Designing a nanobody against FAM33A

The target is protein FAM33A from Caerostris: MYKNRKRNFQHLVQLIEEIESTFLYASNSFDCLRQELNAHTSLDPEKLTACDCRVREQDSKTLLKVLQEHRKMTEELKELCKMIVCEVKDYNHPALLNRQKDINLKITELLDNLSHEELQVDQYQIKLFRQISSTIAKSE

The starting nanobody, numbered sequentially along its chain, is: EVQLVESGGGLVQAGGSLRLSCVASGIDVDEDLMAWYRQPPGNERDWVATIFKSLKFYADSVKGRFTVSRDNAKNTLYLQMNSLEPEDTATYYCWDLENDIWGQGTLVTVSS

Modelled complex:
Amino acid sequence: MYKNRKRNFQHLVQLIEEIESTFLYASNSFDCLRQELNAHTSLDPEKLTACDCRVREQDSKTLLKVLQEHRKMTEELKELCKMIVCEVKDYNHPALLNRQKDINLKITELLDNLSHEELQVDQYQIKLFRQISSTIAKSE
Amino acid sequence: EVQLVESGGGLVQAGGSLRLSCVASGIDVDEDLMAWYRQPPGNERDWVATIFKSLKFYADSVKGRFTVSRDNAKNTLYLQMNSLEPEDTATYYCWDLENDIWGQGTLVTVSS
Repeated sequence: MYKNRKRNFQHLVQLIEEIESTFLYASNSFDCLRQELNAHTSLDPEKLTACDCRVREQDSKTLLKVLQEHRKMTEELKELCKMIVCEVKDYNHPALLNRQKDINLKITELLDNLSHEELQVDQYQIKLFRQISSTIAKSE
Repeated sequence: EVQLVESGGGLVQAGGSLRLSCVASGIDVDEDLMAWYRQPPGNERDWVATIFKSLKFYADSVKGRFTVSRDNAKNTLYLQMNSLEPEDTATYYCWDLENDIWGQGTLVTVSS
């Protein structure tokens, strides 16, 4: 059953523009975060003292929390983008539908990248814990 | 049945503040895309603000002055309007996307 949504067309265009603007901000913020994460995980835990590994483990927890917050907001943006697809289809406006599809794909790719980085930090934390445990065992 | 009831409008001096409320029934305000629109006298409805979960969007004309929010326990949407100008004079409506339902409106008059 169709709702009458013709008087809201300008709102849909404006909402897609706001989704695109929000995505650009989120994408740029993620690019900065990824550079920090690459620098963080580049140090081999086997070359660190147990004390250094403990400090770096705390830093990893902070970075993971930031990633998770970023992913949660990006998930909400994807939900919003999907929510309006029926509205956009009802107007039968191919250019607007293509914009919605394009931004939905970009948001999905950002979510995949965020999930990948979370896994990298998790794996790095495991290596830090193993190094702490190994160092303690050797000194006994 | 879905209903939206706006309140909090009135007469205010330029530079003043008002807080509008939109009490919803028959829906959960925390799940739907909801918006504020305004209709200046003799003009069409203009978009003001949208809220969806933690995401909030504003028309350029109100950015930095208006804030949309909600209270899920009271099932109520709010519009905090600060630094009001005479051009903000309008009937303000809340709107729910999922049901395409509008409230009755609440009149805001900003005098200079």

All structures and changes in binding described here are computed predictions, not measurements.

What do F52Y and S54L do in the binder's CDR2 loop? Phe52 rests on target Glu79, Leu80 and Met83, while Ser54 hydrogen-bonds to target Glu76.

Result: Predicted affinity falls sharply, with no reliable pose, so the starting nanobody remains the working design. Leucine lacks serine's hydrogen-bonding hydroxyl, a plausible cost, though tyrosine may also fit poorly.

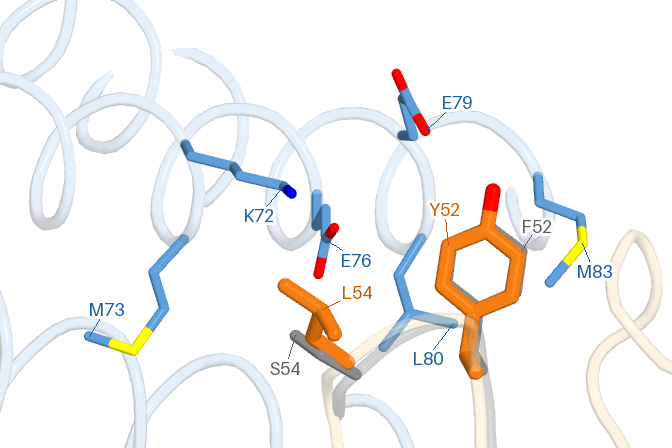
F52Y and S54L are shown near target Glu76, Glu79, Leu80 and Met83, with old side chains gray, new ones orange and target residues blue. The close-ups each come from a single predicted structure, whose polar contacts are dashed; the text counts only contacts that most of the models share.

How do L55M, F57R and, in CDR3, L97T fare? Binder Leu55 touches target Glu76, Leu77 and Leu80; Phe57 touches Leu15, Glu18 and Leu80; and Leu97 touches Met83 and Glu87.

Result: Predicted binding is greatly reduced, and the substitutions are dropped. The complex is uncertain, but charged arginine may suit the target's leucines poorly.

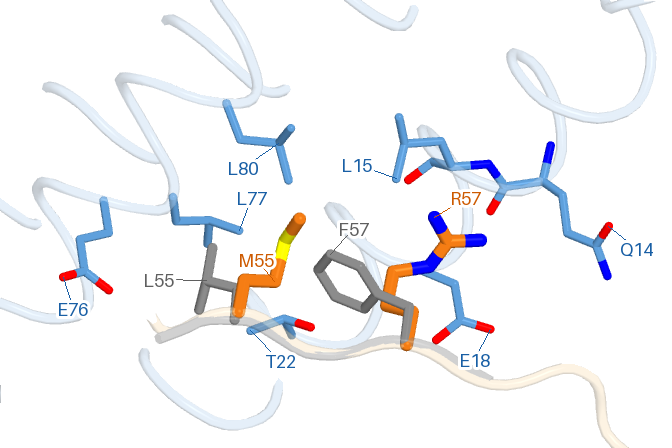
F57R and L55M are overlaid on the earlier pose beside target Leu15, Glu18, Leu77 and Leu80.

What follows from T50A and L97F? In CDR2, Thr50 only grazes target His11 and Leu15, while Leu97 lies against target Met83 and Glu87.

Result: Predicted affinity rises, and both substitutions enter the working design. Ala50 makes no lasting contact, while Phe97 meets target Met83 and Ile84, and other contacts rearrange. The ring may cover this hydrophobic patch better, though its effect is not isolated.

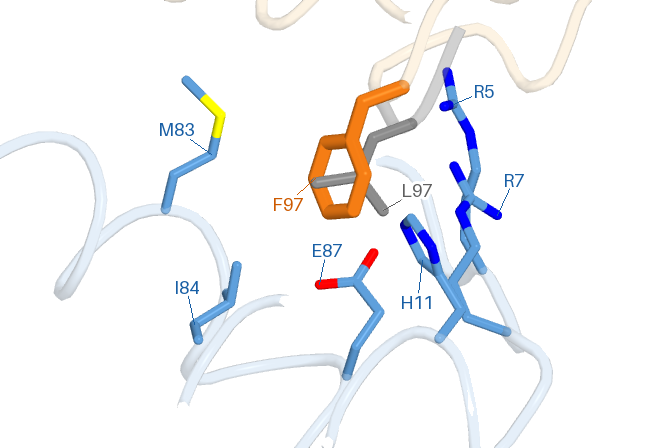
L97F is shown near target Met83, Ile84 and Glu87.

What happens with L33Q, in CDR1, and F57M? Binder Leu33 now touches target Leu15 and Leu80, and Phe57 touches Glu18 and Leu80.

Result: Predicted affinity falls steeply, and neither is kept. No dependable pose emerges; changing two neighbors of target Leu80 together may loosen the packing there.

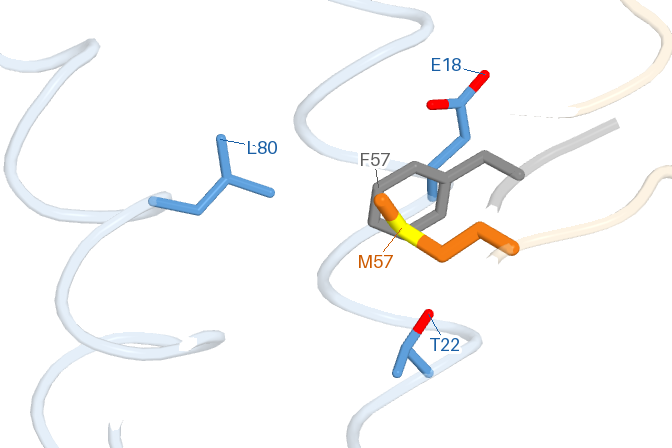
F57M is shown with target Glu18, Thr22 and Leu80.

What if F57M comes with E98Q instead? Phe57 leans on target Glu18 and Leu80, while Glu98 in CDR3 just brushes target Met83.

Result: Predicted binding is reduced, and the working design stands. Gln98 settles against Met83, but Met57 retains only Leu80, and binder Tyr37 loses its hydrogen bond to target His11. These losses may outweigh the gain.

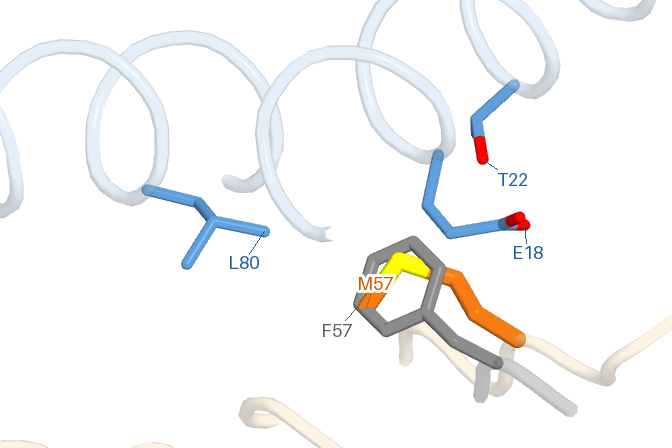
Target Glu18, Thr22 and Leu80 appear around F57M.

How does D32H combine with L33Q and F57M? Asp32 in CDR1 has no stable target contact, whereas Leu33 and Phe57 share target Leu80.

Result: Predicted affinity falls far, and the set is discarded. The binder cannot be placed reliably, so histidine apparently does not offset the other two substitutions.

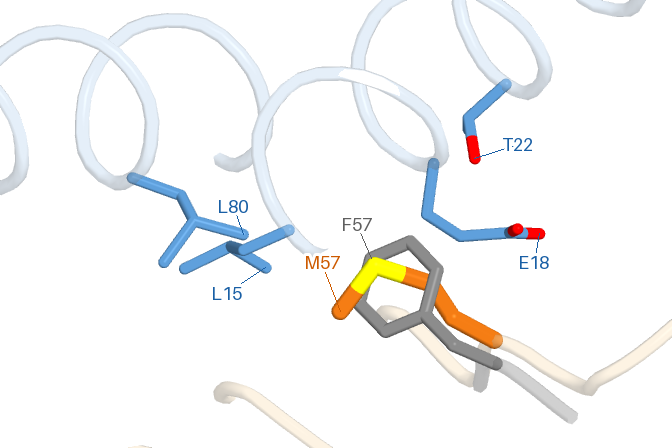
F57M is drawn beside target Leu15, Glu18, Thr22 and Leu80.

What about D28T with F57M? Asp28 in CDR1 makes no lasting contact, and Phe57 spans target Glu18 and Leu80.

Result: Predicted binding is reduced, so neither carries forward. Thr28 stays unengaged, while binder Leu33 gains target Met83 and Leu55 gains Met73. Once more, Met57 misses Glu18 and Tyr37 loses its hydrogen bond, suggesting that methionine replaces the ring poorly in this particular design.

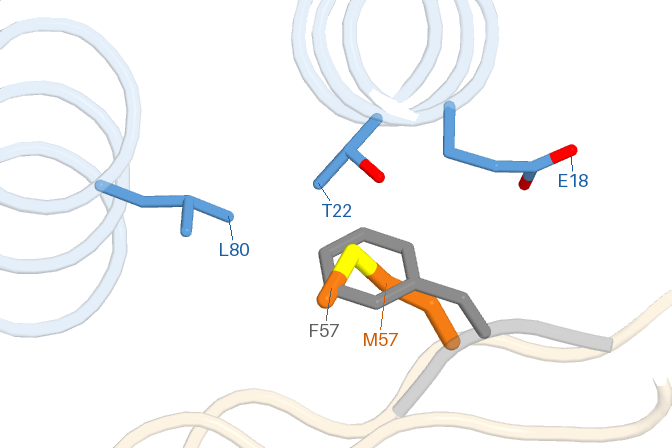
The F57M site is shown against target Glu18, Thr22 and Leu80.

Where do F52W, F57L and F97E lead? Binder Phe52 contacts target Glu79, Leu80 and Met83; Phe57 contacts Glu18 and Leu80; and Phe97 contacts Met83 and Ile84.

Result: Predicted affinity falls heavily, leaving no trustworthy pose, and none is kept. Tryptophan may crowd its site, and glutamate may be unwelcome on a hydrophobic patch near target Glu87.

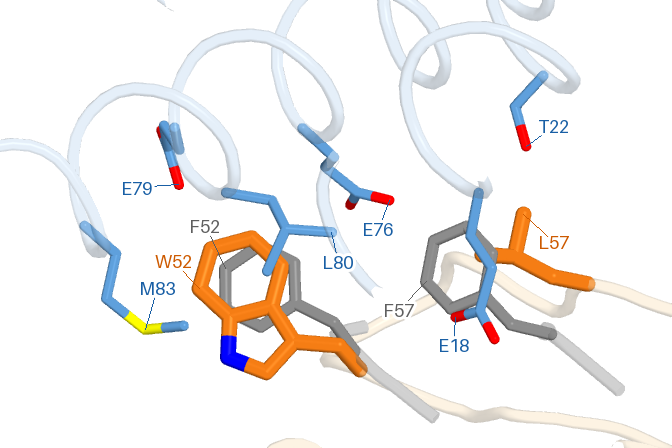
F52W and F57L appear near target Glu18, Glu79, Leu80 and Met83.

What do A50T, F57L and F97N do together? Ala50, which makes no regular contact, reverts to threonine. Phe57 lies on target Glu18 and Leu80, and Phe97 on Met83 and Ile84.

Result: Predicted binding is improved, giving a new working design with a shifted pose. Thr50 grazes target Leu15, Leu57 keeps only Glu18, and Asn97 hydrogen-bonds to target Arg7 and, through backbone, Lys6. Polar bonds to this loop may repay the lost packing, though no substitution can be credited alone.

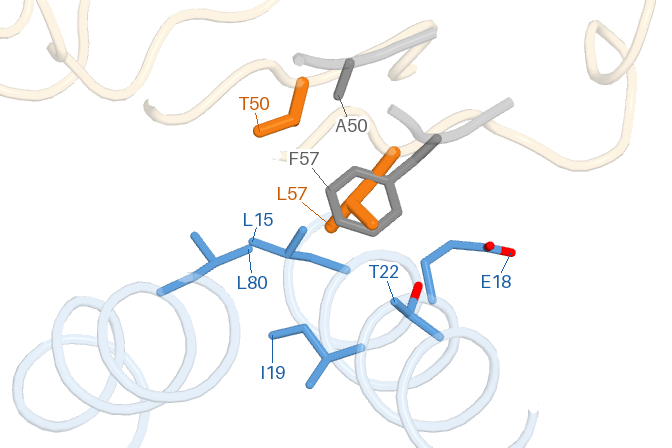
F57L and A50T are shown near target Leu15, Glu18 and Leu80.

How do F52Y, S54P and D100E fare? Phe52 covers target Glu79, Leu80 and Met83, Ser54 hydrogen-bonds to Glu76, and Asp100 in CDR3 touches target Lys6.

Result: Predicted binding is much reduced, the pose is unresolved, and all three are dropped. Proline has neither a hydroxyl nor a backbone NH, which could undo the bonds to Glu76.

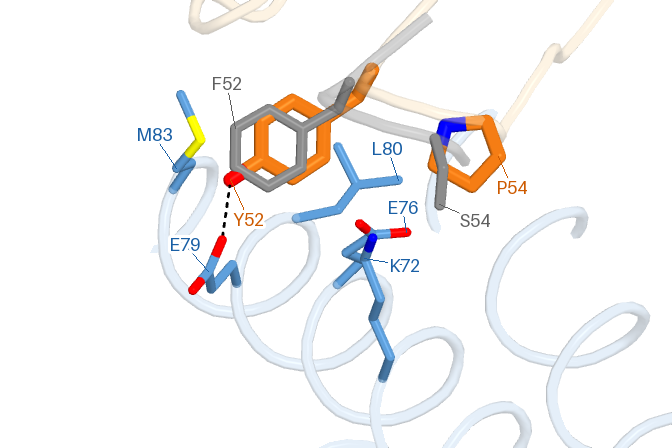
F52Y and S54P appear beside target Glu76, Glu79, Leu80 and Met83.

What do L33Q and L57M do at this step? Binder Leu33 now rests on target Leu80 and Met83, and Leu57 on Glu18.

Result: Predicted affinity rises, and both join the working design. Gln33 keeps Leu80 and hydrogen-bonds to target Arg7, while Met57 reaches target Glu18, Ile19 and Leu80. The same two residues fare very badly alongside Ala50 and Phe97, so the shifted pose probably brings suitable partners within reach.

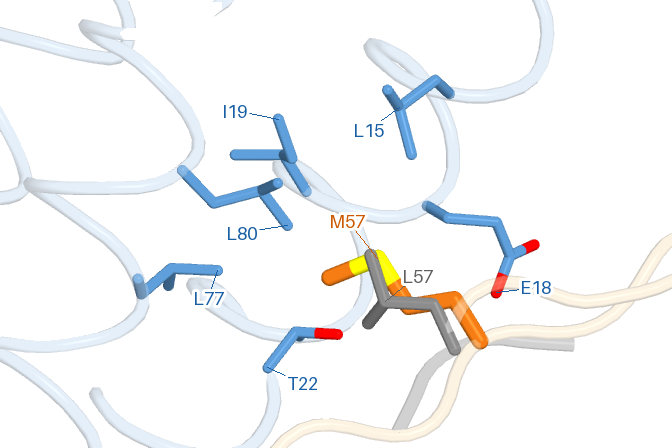
L57M is shown among target Glu18, Ile19 and Leu80.

What comes of D32H, M34L and N97F? Asp32 and Met34 in CDR1 have no steady partners, while Asn97 hydrogen-bonds to target Lys6 and Arg7.

Result: Predicted binding is essentially unchanged, and the working design stays. His32 and Leu34 remain unengaged. Phe97 keeps the backbone bond and lies against target Lys6, Arg7, Met83 and Glu87, perhaps trading side-chain hydrogen bonds for comparable packing.

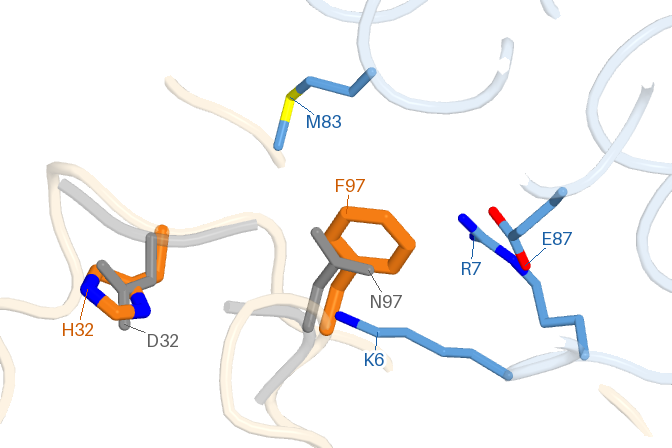
N97F and D32H are drawn with target Lys6, Arg7, Met83 and Glu87.

How does CDR2 take K53Q and L55I? Lys53 touches target Glu76 and forms a salt bridge with Glu79; Leu55 sits against target Glu76, Leu77 and Leu80.

Result: Predicted affinity falls sharply, and the pair is dropped. Gln53 retains Glu76 without the salt bridge, and Ile55 meets target Met73 and Glu76 but neither leucine. Both the missing charge and the altered branching probably matter.

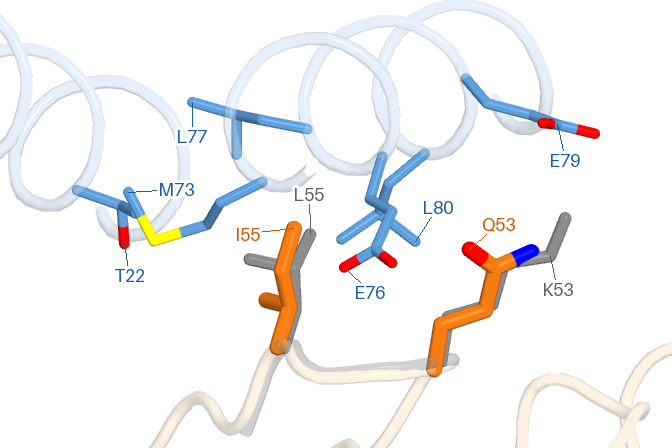
L55I and K53Q appear near target Met73, Glu76, Leu77, Glu79 and Leu80.

What is the effect of L55Y, M57E and N97D? Binder Leu55 contacts target Glu76, Leu77 and Leu80; Met57 contacts Glu18, Ile19 and Leu80; and Asn97 bonds to Lys6 and Arg7.

Result: Predicted binding is severely reduced, without a credible pose, and nothing is kept. Glu57 may be repelled by target Glu18, and Tyr55 may be too bulky.

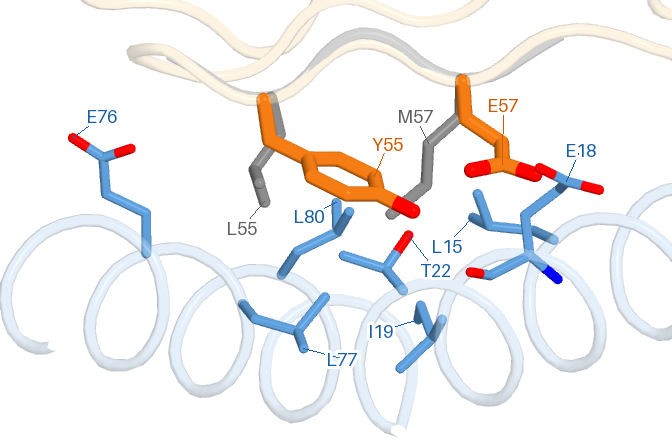
L55Y and M57E are overlaid on the earlier pose near target Glu18, Glu76, Leu77 and Leu80.

And L55D with Y58R? Leu55 nestles against target Glu76, Leu77 and Leu80, while Tyr58, also in CDR2, only skims target Glu18.

Result: Predicted affinity falls a long way, and both are discarded. The pose is uncertain, but aspartate would bring negative charge beside a glutamate and two leucines, a likely mismatch.

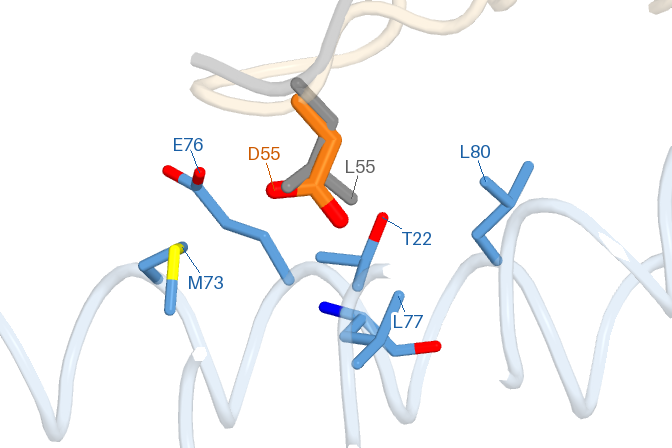
L55D is laid onto the earlier pose beside target Glu76, Leu77 and Leu80.

What do D32H and N97F do without M34L? Binder Asp32 has no regular contact, and Asn97 hydrogen-bonds to target Lys6 and Arg7.

Result: Predicted affinity holds about level, so the working design stands. His32 finds no partner, while Phe97 keeps the backbone bond and touches target Lys6, Arg7 and Met83. Packing again seems to compensate for lost hydrogen bonds.

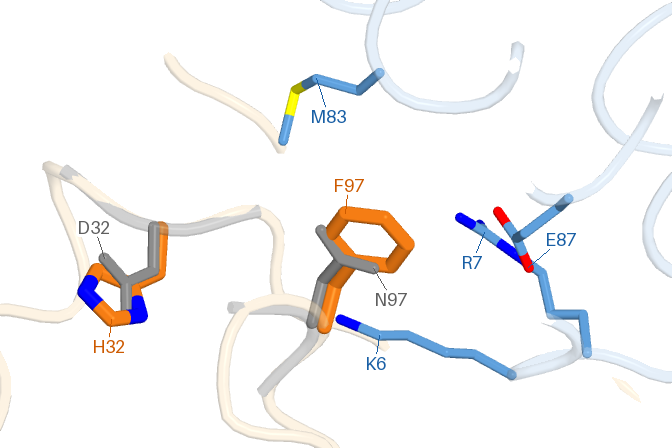
Target Lys6, Arg7, Met83 and Glu87 are shown with N97F and D32H.

What happens with K53Y and W95D? Lys53 touches target Glu76 and pairs with Glu79, while Trp95 in CDR3 lies along target Lys6 and Arg7.

Result: Predicted binding is greatly reduced, and neither is adopted. Tyr53 keeps only Glu76, and Asp95 merely brushes target Lys3. An acid near this basic loop apparently cannot make up for losing both a broad ring and a salt bridge.

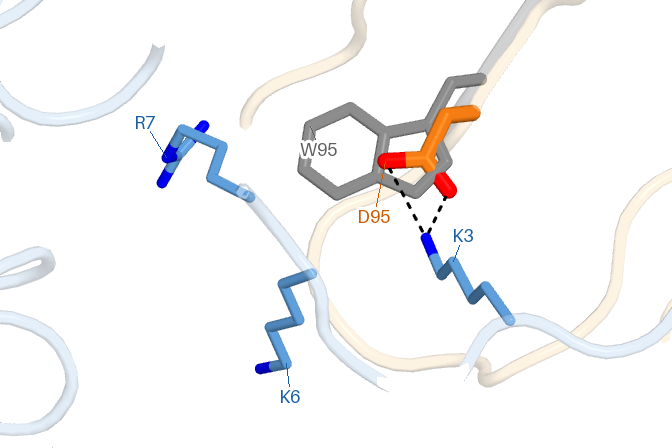
W95D is shown near target Lys3, Lys6 and Arg7.

How do L55H and M57N fare? Binder Leu55 and Met57 share target Leu80, the former also touching Glu76 and Leu77, the latter Glu18 and Ile19.

Result: Predicted affinity falls steeply, no reliable pose is found, and both are dropped. Polar side chains probably cover this hydrophobic surface poorly.

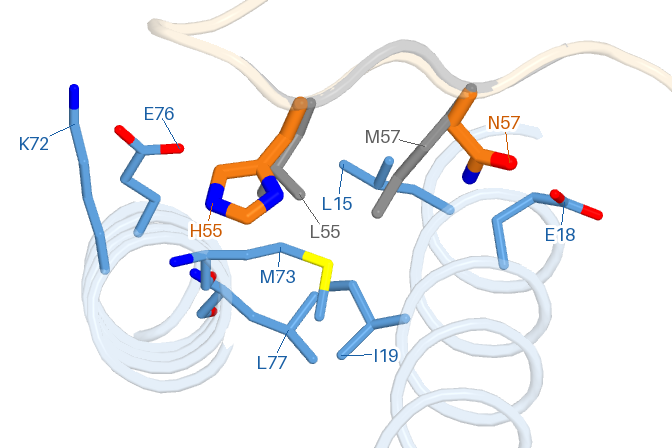
L55H and M57N are overlaid on the earlier pose near target Glu18, Ile19, Glu76 and Leu77.

The best design overall differs from the start by L33Q, F57M and L97N, and has a confidently modelled interface and far better predicted binding: EVQLVESGGGLVQAGGSLRLSCVASGIDVDEDQMAWYRQPPGNERDWVATIFKSLKMYADSVKGRFTVSRDNAKNTLYLQMNSLEPEDTATYYCWDNENDIWGQGTLVTVSS

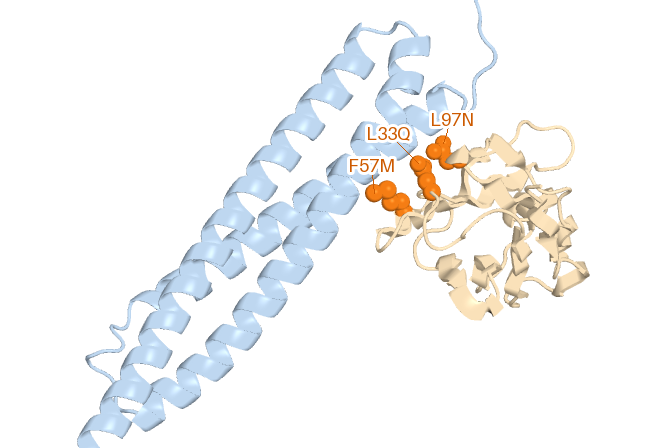
The final complex is shown with the target pale blue, the binder pale orange and the side chains that differ from the start as orange spheres.

The predictions favor a binder whose CDR2 covers the target's helical surface around Leu80 with hydrophobic side chains: phenylalanine at 52, leucine at 55 and, in the final pose, methionine at 57. Beside these, Lys53 supplies a positive charge for target Glu79, and Ser54 supplies hydrogen bonds for Glu76. In the framework, Tyr37 and Trp47 rest on target His11, and Lys63 pairs with target Glu18.

At the target's Lys6 and Arg7, the predictions favor a broad aromatic ring at binder position 95 and neutral hydrogen-bonding groups at 33 and 97, although phenylalanine serves about equally at 97. Gln33 and Met57 are favored only in the later setting, with Thr50 restored.

The predictions disfavor enlarging Phe52, replacing Lys53, Ser54, Leu55 or Trp95, and placing charged or strongly polar residues at 57. Each warning comes from combined substitutions, so the individual costs remain inferred.